Fitting a minibinder to a mixed polar and greasy protein surface

This site, on a bacterial nucleotidyltransferase domain-containing protein, is a largely helical surface where aromatic and methionine side chains lie among acids and lysines. A binder has to cover the greasy parts without stranding the charges beside them. Nothing here has been tested at the bench, so all structures and binding outcomes are computed.

The target sequence: MNIQEITDKLFPVLHGLKEMQIAYLFGSHATGEARKTSDIDIAIVAPELTLDGYMKLWAKVTKAVGTEKIDLVTMGDKPASFRYEVVKEGNVIYCKDDALLNDFEMKTWQEYMDFKHIRAIYRRNFYEGLRHGI

The starting binder, a three-helix minibinder: NDDDDDDDDEEIRKLRAFRNSPEFIKEQSLKKSLMDEFDNAADSDEGEGPFEEWKQLKQERQEFFQRLMSQ

This is the structural model for those sequences.
Amino acid sequence: MNIQEITDKLFPVLHGLKEMQIAYLFGSHATGEARKTSDIDIAIVAPELTLDGYMKLWAKVTKAVGTEKIDLVTMGDKPASFRYEVVKEGNVIYCKDDALLNDFEMKTWQEYMDFKHIRAIYRRNFYEGLRHGI
Amino acid sequence: NDDDDDDDDEEIRKLRAFRNSPEFIKEQSLKKSLMDEFDNAADSDEGEGPFEEWKQLKQERQEFFQRLMSQ
Repeated sequence: MNIQEITDKLFPVLHGLKEMQIAYLFGSHATGEARKTSDIDIAIVAPELTLDGYMKLWAKVTKAVGTEKIDLVTMGDKPASFRYEVVKEGNVIYCKDDALLNDFEMKTWQEYMDFKHIRAIYRRNFYEGLRHGI
Repeated sequence: NDDDDDDDDEEIRKLRAFRNSPEFIKEQSLKKSLMDEFDNAADSDEGEGPFEEWKQLKQERQEFFQRLMSQ
């Protein structure tokens, strides 16, 4: 099943959930490296989604695509490095509002840049500490 | 004259059209290219140029979206 088929099957399901803002297809199906046994990796931005809403969404997604080999993850509880990778390598299969998509991706990229800057500073200070060990 | 009682159906059509539009697909491809440039830059040197370029592109996409949704 290709990206367009997954997108077409999932669009009405995703739109039917009021909390849904953005959904990405990521992993091997997004990169075109999917095998017959590969999971369909879906990442969602739905900040007010309840556990019950998540379980119902899972059921609807599996029915729509015709398989239970689904990895459905929420983005809001993930580190910036994970979110950045999904934003970069994933495919947007649903967007409720372009302003929400832009805001999420800008924040994700900015937070990842900040993380890299902090790591670079920490690594430099550690290295300089070793040099000044006298 | 008609406030369409089927606003959800019309919204779905417009959102599908947006997601499948050449403008959205082009912007997504450019985003990925800019993120590749960012990743390939050394940490210390020039990581912010691609991000600044991407911010300009998203304004154009947002204007397109607003135009589409108001049709």

Each mutant is compared with the parent sequence, meaning the best design so far, and is carried forward only where stated. All replacements are in the binder, and they come in groups, so individual contributions are inferences.

Mutant 1 has E to K at position 11, F to R at 18 and R to Y at 61, and scores far below the parent sequence. Position 11 leaves target H15, and the tyrosine gives up target D98 and N102 for W109 as the binder shifts. A new salt bridge from position 18 to target D98 apparently cannot compensate.

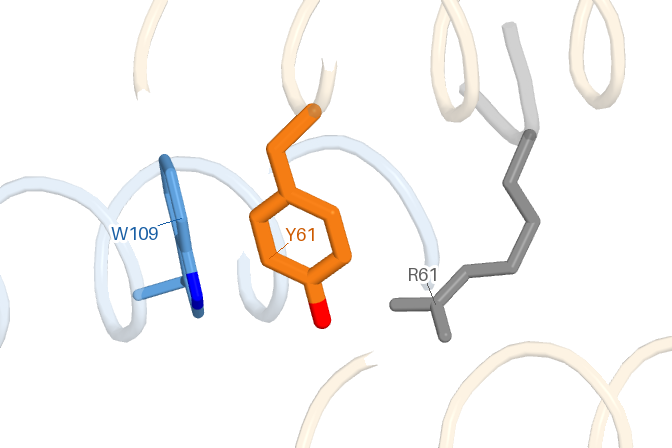
R to Y at 61 near target W109, with the old binder laid onto the new pose (old side chain gray, new orange, target blue). In every panel, a dashed line is a polar contact in that particular model; the text follows the consensus of the predictions, so the two can differ.

Mutant 2, with D to Y at position 8 and F to L at 65, is a poorer predicted binder. The tyrosine finds target H15, but the smaller leucine loses the ring's hold on target D97 and D98, and nearby third-helix hydrogen bonds disappear.

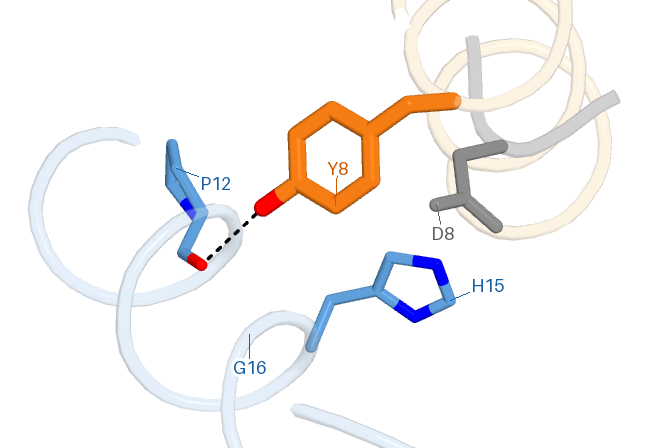
D to Y at 8, with target P12, H15 and G16.

With I to M at position 12 and R to S at 61, mutant 3 ranks higher and becomes the parent sequence. The longer, flexible methionine adds target P12 to the first helix's contacts with target F11 and H15. Serine hydrogen-bonds to target D98, suggesting that the arginine's salt bridge there is dispensable.

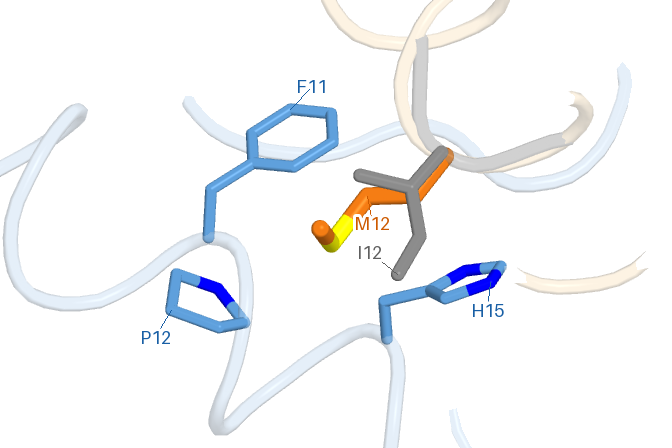
I to M at 12, with target F11, P12 and H15.

Mutant 4 carries M to F at position 12, L to S at 15 and F to M at 38, and predicted binding is much weaker. Position 12 keeps its partners, but serine no longer reaches target Y94 and K96, and position 38 releases target W109, Y112 and K116. Thinner packing in both helices is a plausible cause.

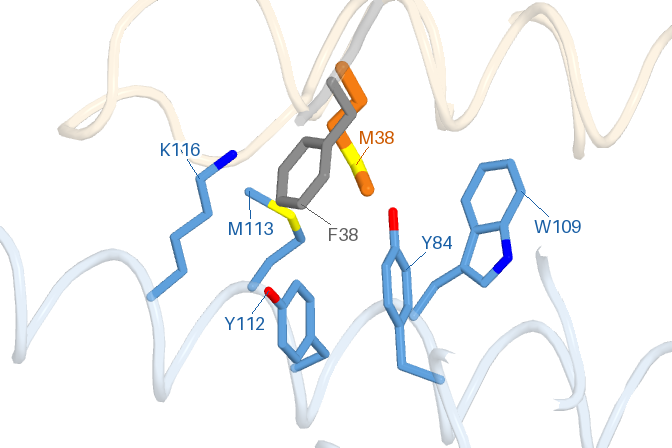
F to M at 38, with target Y84, W109, Y112, M113 and K116.

Mutant 5 combines F to A at position 24 with F to L at 65 and is strongly disfavored by the calculation. Alanine is too short for the hydrophobic target V92 and L101, while leucine again misses target D97 and D98.

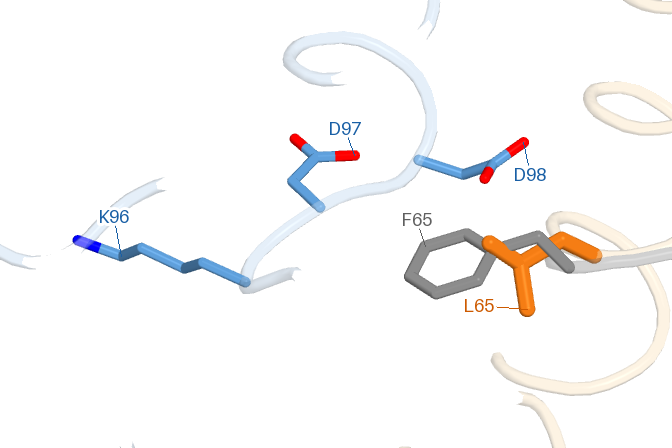
F to L at 65, with target K96, D97 and D98.

Mutant 6 brings E to R at position 11, W to F at 54 and Q to N at 62, and scores above the parent sequence, which it replaces. Arginine trades contact with target H15 for a hydrogen bond to the target K96 backbone. The smaller ring still covers target E105, M106 and W109, and position 62 keeps its backbone bond to target D98 while leaving A99. Binder D8 and N20 gain hydrogen bonds to target H15 and Q4, so the benefit may be partly indirect.

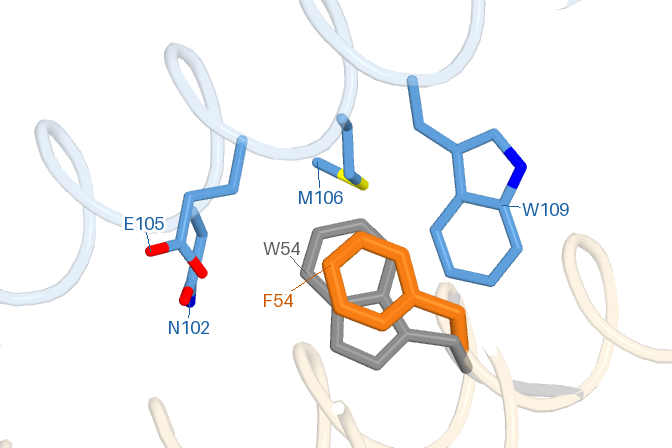
W to F at 54, with target N102, E105, M106 and W109.

Mutant 7 has K to S at position 31, F to L at 51 and S to G at 61, and ranks about level. Position 31 loses target V87 and E105, and glycine only grazes target D98. Leucine still covers target M106, W109 and M113, possibly preserving what matters at 51.

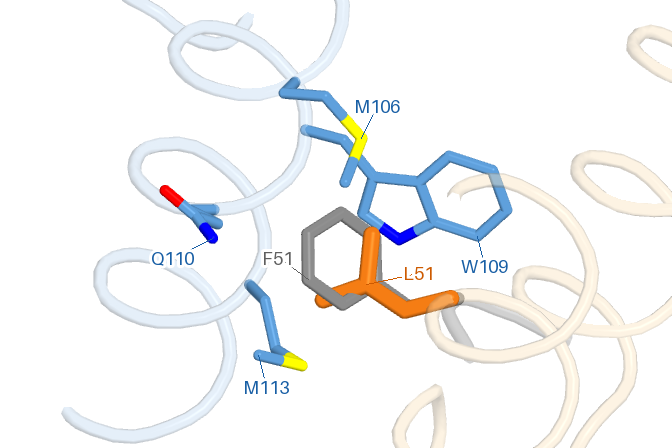
F to L at 51, with target M106, W109, Q110 and M113.

R to I at position 19, F to H at 38 and K to A at 58 leave predicted binding essentially unchanged in mutant 8. Isoleucine swaps hydrogen bonds to target N91 and V92 for packing against I93, histidine retains target W109 and M113, and alanine forfeits the salt bridge to target E105. Those polar links appear replaceable.

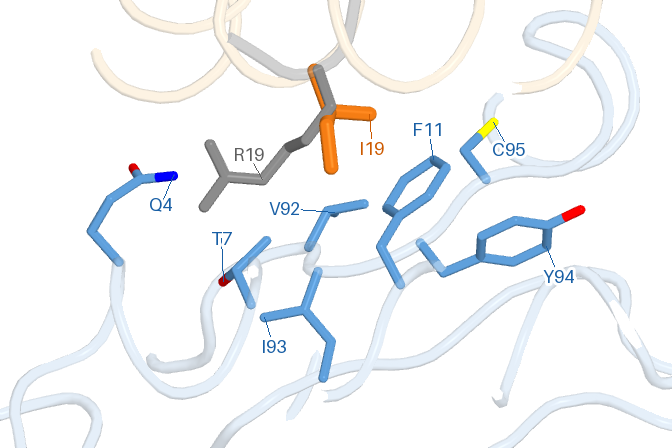
R to I at 19, with target T7, F11, V92 and I93.

Mutant 9 pairs R to K at position 16 with F to H at 38 and scores about the same. Lysine drops the salt bridge to target D8 but still touches F11. Histidine, a flat ring that is also polar, lies against target W109 and M113 and hydrogen-bonds to K116.

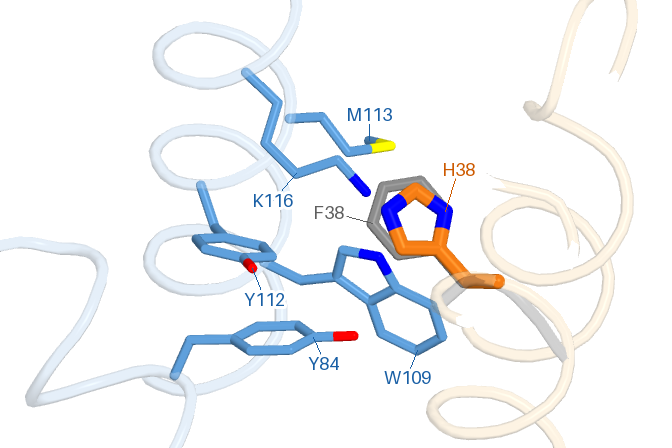
F to H at 38, with target W109, Y112, M113 and K116.

Mutant 10, with L to M at position 15, D to G at 39 and F to W at 65, ranks far lower. Tryptophan keeps its target partners and adds a hydrogen bond to D97, but methionine loses target Y94. Glycine removes the carboxylate that bonded to target Y84 and K88, perhaps the costliest loss.

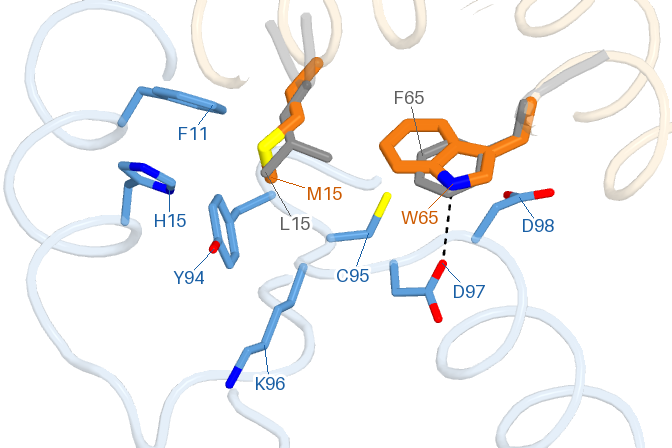
L to M at 15 and F to W at 65, with target F11, Y94, K96, D97 and D98.

In mutant 11, M to L at position 12, R to E at 16 and K to Q at 58 make little difference to predicted binding. Leucine keeps target F11 and H15, and glutamine stays on target N102 but leaves E105 and M106. Even an acid beside target D8 is tolerated, so that charge pairing seems minor.

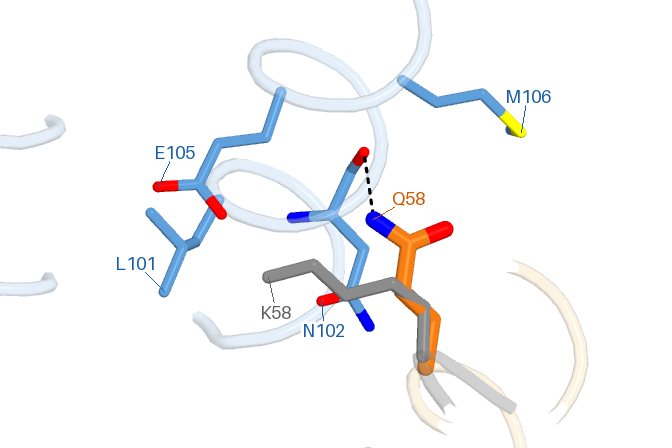
K to Q at 58, with target N102, E105 and M106.

Mutant 12 carries K to Q at position 32, F to M at 51 and N to M at 62, and is neither favored nor disfavored. Glutamine turns the salt bridge with target E89 into a hydrogen bond, and position 62 adds packing on target D98 and A99. Methionine at 51 keeps the ring's partners, suggesting that hydrophobic bulk suffices there.

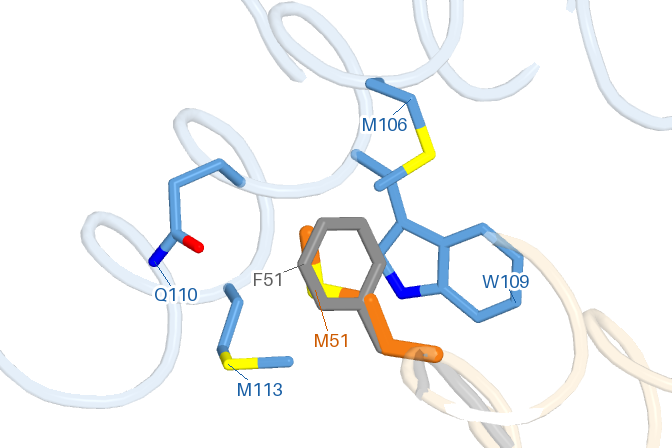
F to M at 51, with target M106, W109, Q110 and M113.

With K to P at position 31, L to R at 34 and M to F at 35, mutant 13 is a far poorer predicted binder. It cannot be placed reliably, so its contacts are unknown. Proline may disrupt the second helix, and a rigid ring may not fit where methionine nestles among target Y84, V87, K88 and W109.

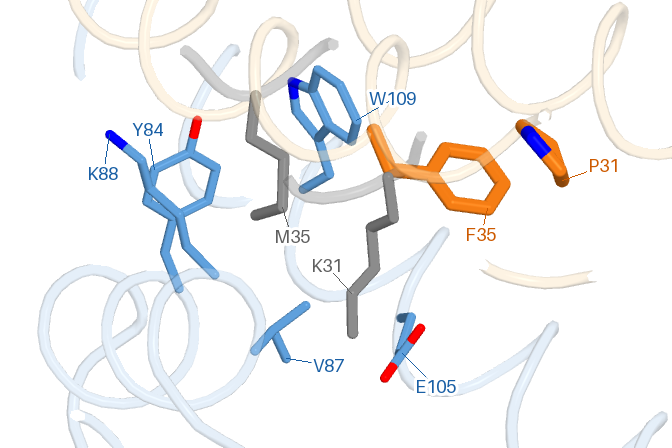
M to F at 35 and K to P at 31, laid onto the earlier pose, with target Y84, V87, K88, E105 and W109.

Mutant 14 has D to L at position 36, S to F at 44 and D to T at 45, and roughly ties with the parent sequence. Leucine removes both an attraction to target K88 and a repulsion from E89, which may cancel. Positions 44 and 45 are peripheral, at most brushing target H117.

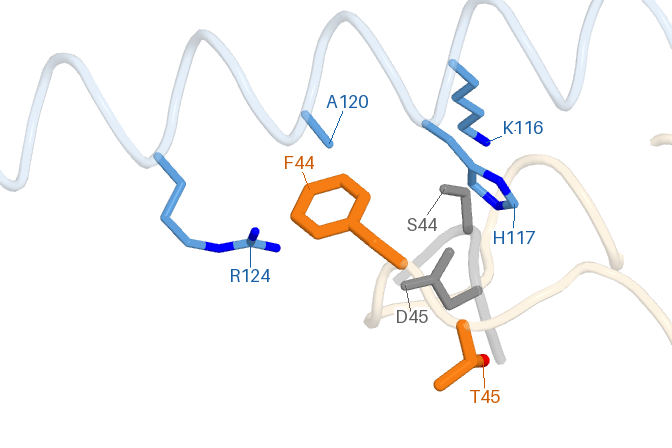
S to F at 44 and D to T at 45, with target K116, H117, A120 and R124.

Predicted binding is far weaker for mutant 15, which has Q to V at position 28, D to E at 39 and F to M at 65. No trustworthy pose emerges to explain this. A longer acid might misalign with target Y84 and K88, but the ring at 65 is also gone, and valine is a poor helix former.

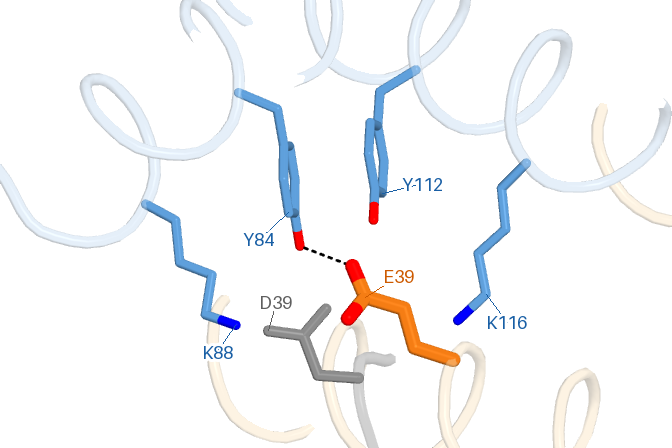
D to E at 39, with target Y84, K88, Y112 and K116.

Mutant 16 combines M to E at position 12, K to A at 58 and N to Y at 62, and scores far lower. Glutamate loses target P12 and H15, and the binder shifts, carrying position 58 toward target W109 and the tyrosine from target D98 to N102, D103 and M106. Since mutant 8 tolerates the alanine, a charge against the greasy patch around target F11 is one suspect.

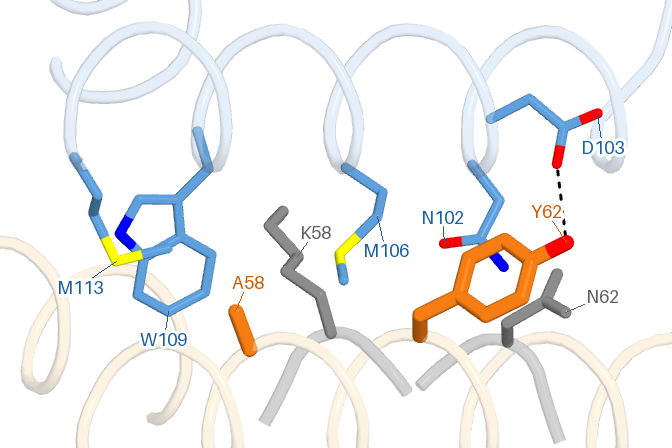
K to A at 58 and N to Y at 62, with target N102, D103, M106 and W109 and the old binder laid onto the new pose.

Mutant 17, with R to K at position 16 and G to D at 47, holds about the same rank. The salt bridge to target D8 goes again, while aspartate gains a hydrogen bond to target H117 at the far edge of the site, with no evident net effect.

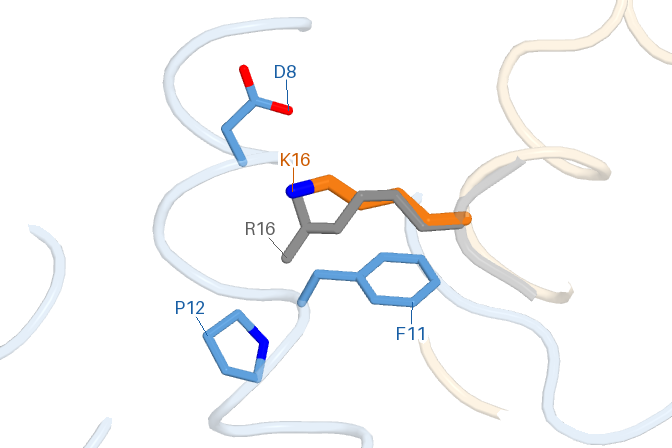
R to K at 16, with target D8, F11 and P12.

N to S at position 20, S to P at 44 and N to Y at 62 give mutant 18 a similar score to the parent sequence. Serine loses target Q4, and proline meets target K116 and A120. Tyrosine now rests on target D98 and A99, so it is unlikely to explain mutant 16 alone.

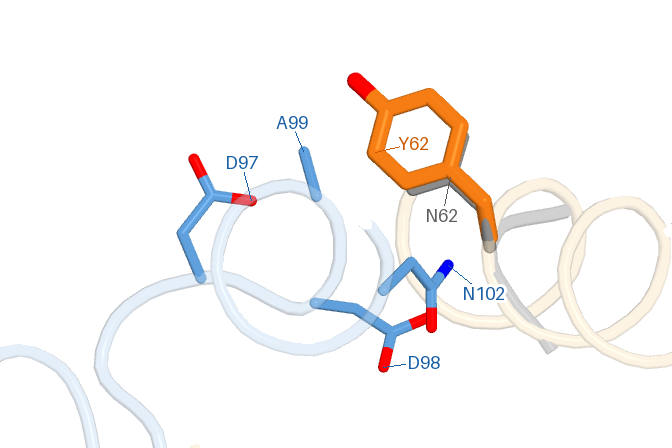
N to Y at 62, with target D97, D98, A99 and N102.

Mutant 19 has R to Q at position 19 and D to R at 39, and is heavily disfavored by the calculation. Glutamine moves from target N91 and V92 to Y94 and C95. Arginine reaches target E85 but abandons Y84 and puts a positive charge beside K88. As position 19 tolerates isoleucine, the charge reversal is the likelier cause.

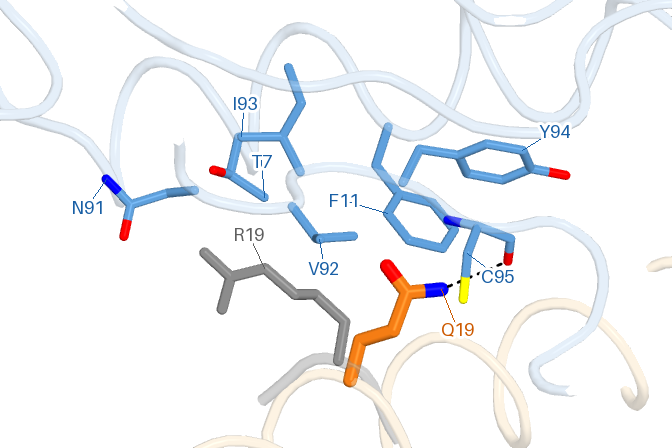
R to Q at 19, with target F11, N91, V92, Y94 and C95.

The best design overall is mutant 6, which includes the replacements from mutant 3. It ranks far above the start, with a confidently predicted interface.

Its sequence: NDDDDDDDDERMRKLRAFRNSPEFIKEQSLKKSLMDEFDNAADSDEGEGPFEEFKQLKQESNEFFQRLMSQ

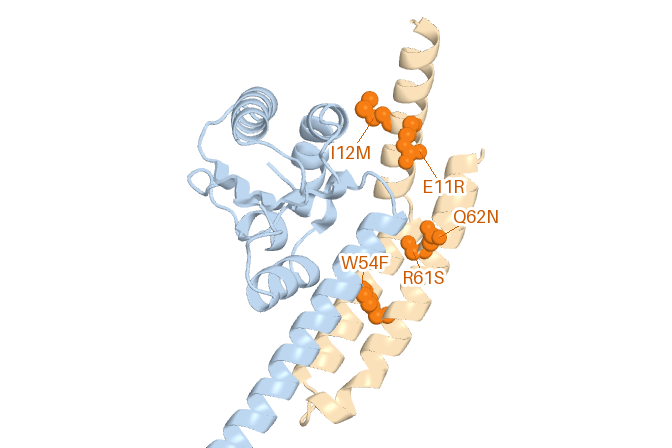
The final complex, with the target pale blue, the binder pale orange and side chains that differ from the start as orange spheres.

The predictions favor hydrophobic coverage across all three binder helices. Methionine or leucine at position 12 and leucine at 15 suit the patch around target F11, and binder F24 covers target V92 and L101. Around target W109, the predictions favor binder M35, a flat ring at 38, a sizeable hydrophobic residue at 51 and phenylalanine at 54.

The polar anchor appears to be binder D39, bonded to target Y84 and K88, while binder F65 lies against target D97 and D98. Every mutant altering 15, 39 or 65 ranks lower, though none isolates a single replacement. Arginine at 11 and a small residue at 61 accompany the gains, and charges at binder positions 16, 31, 32, 36 and 58 look negotiable. The calculations argue against shrinking the hydrophobic contacts at 15 and 24, a charge at 12, a positive residue facing target K88, and proline in the middle of the second helix.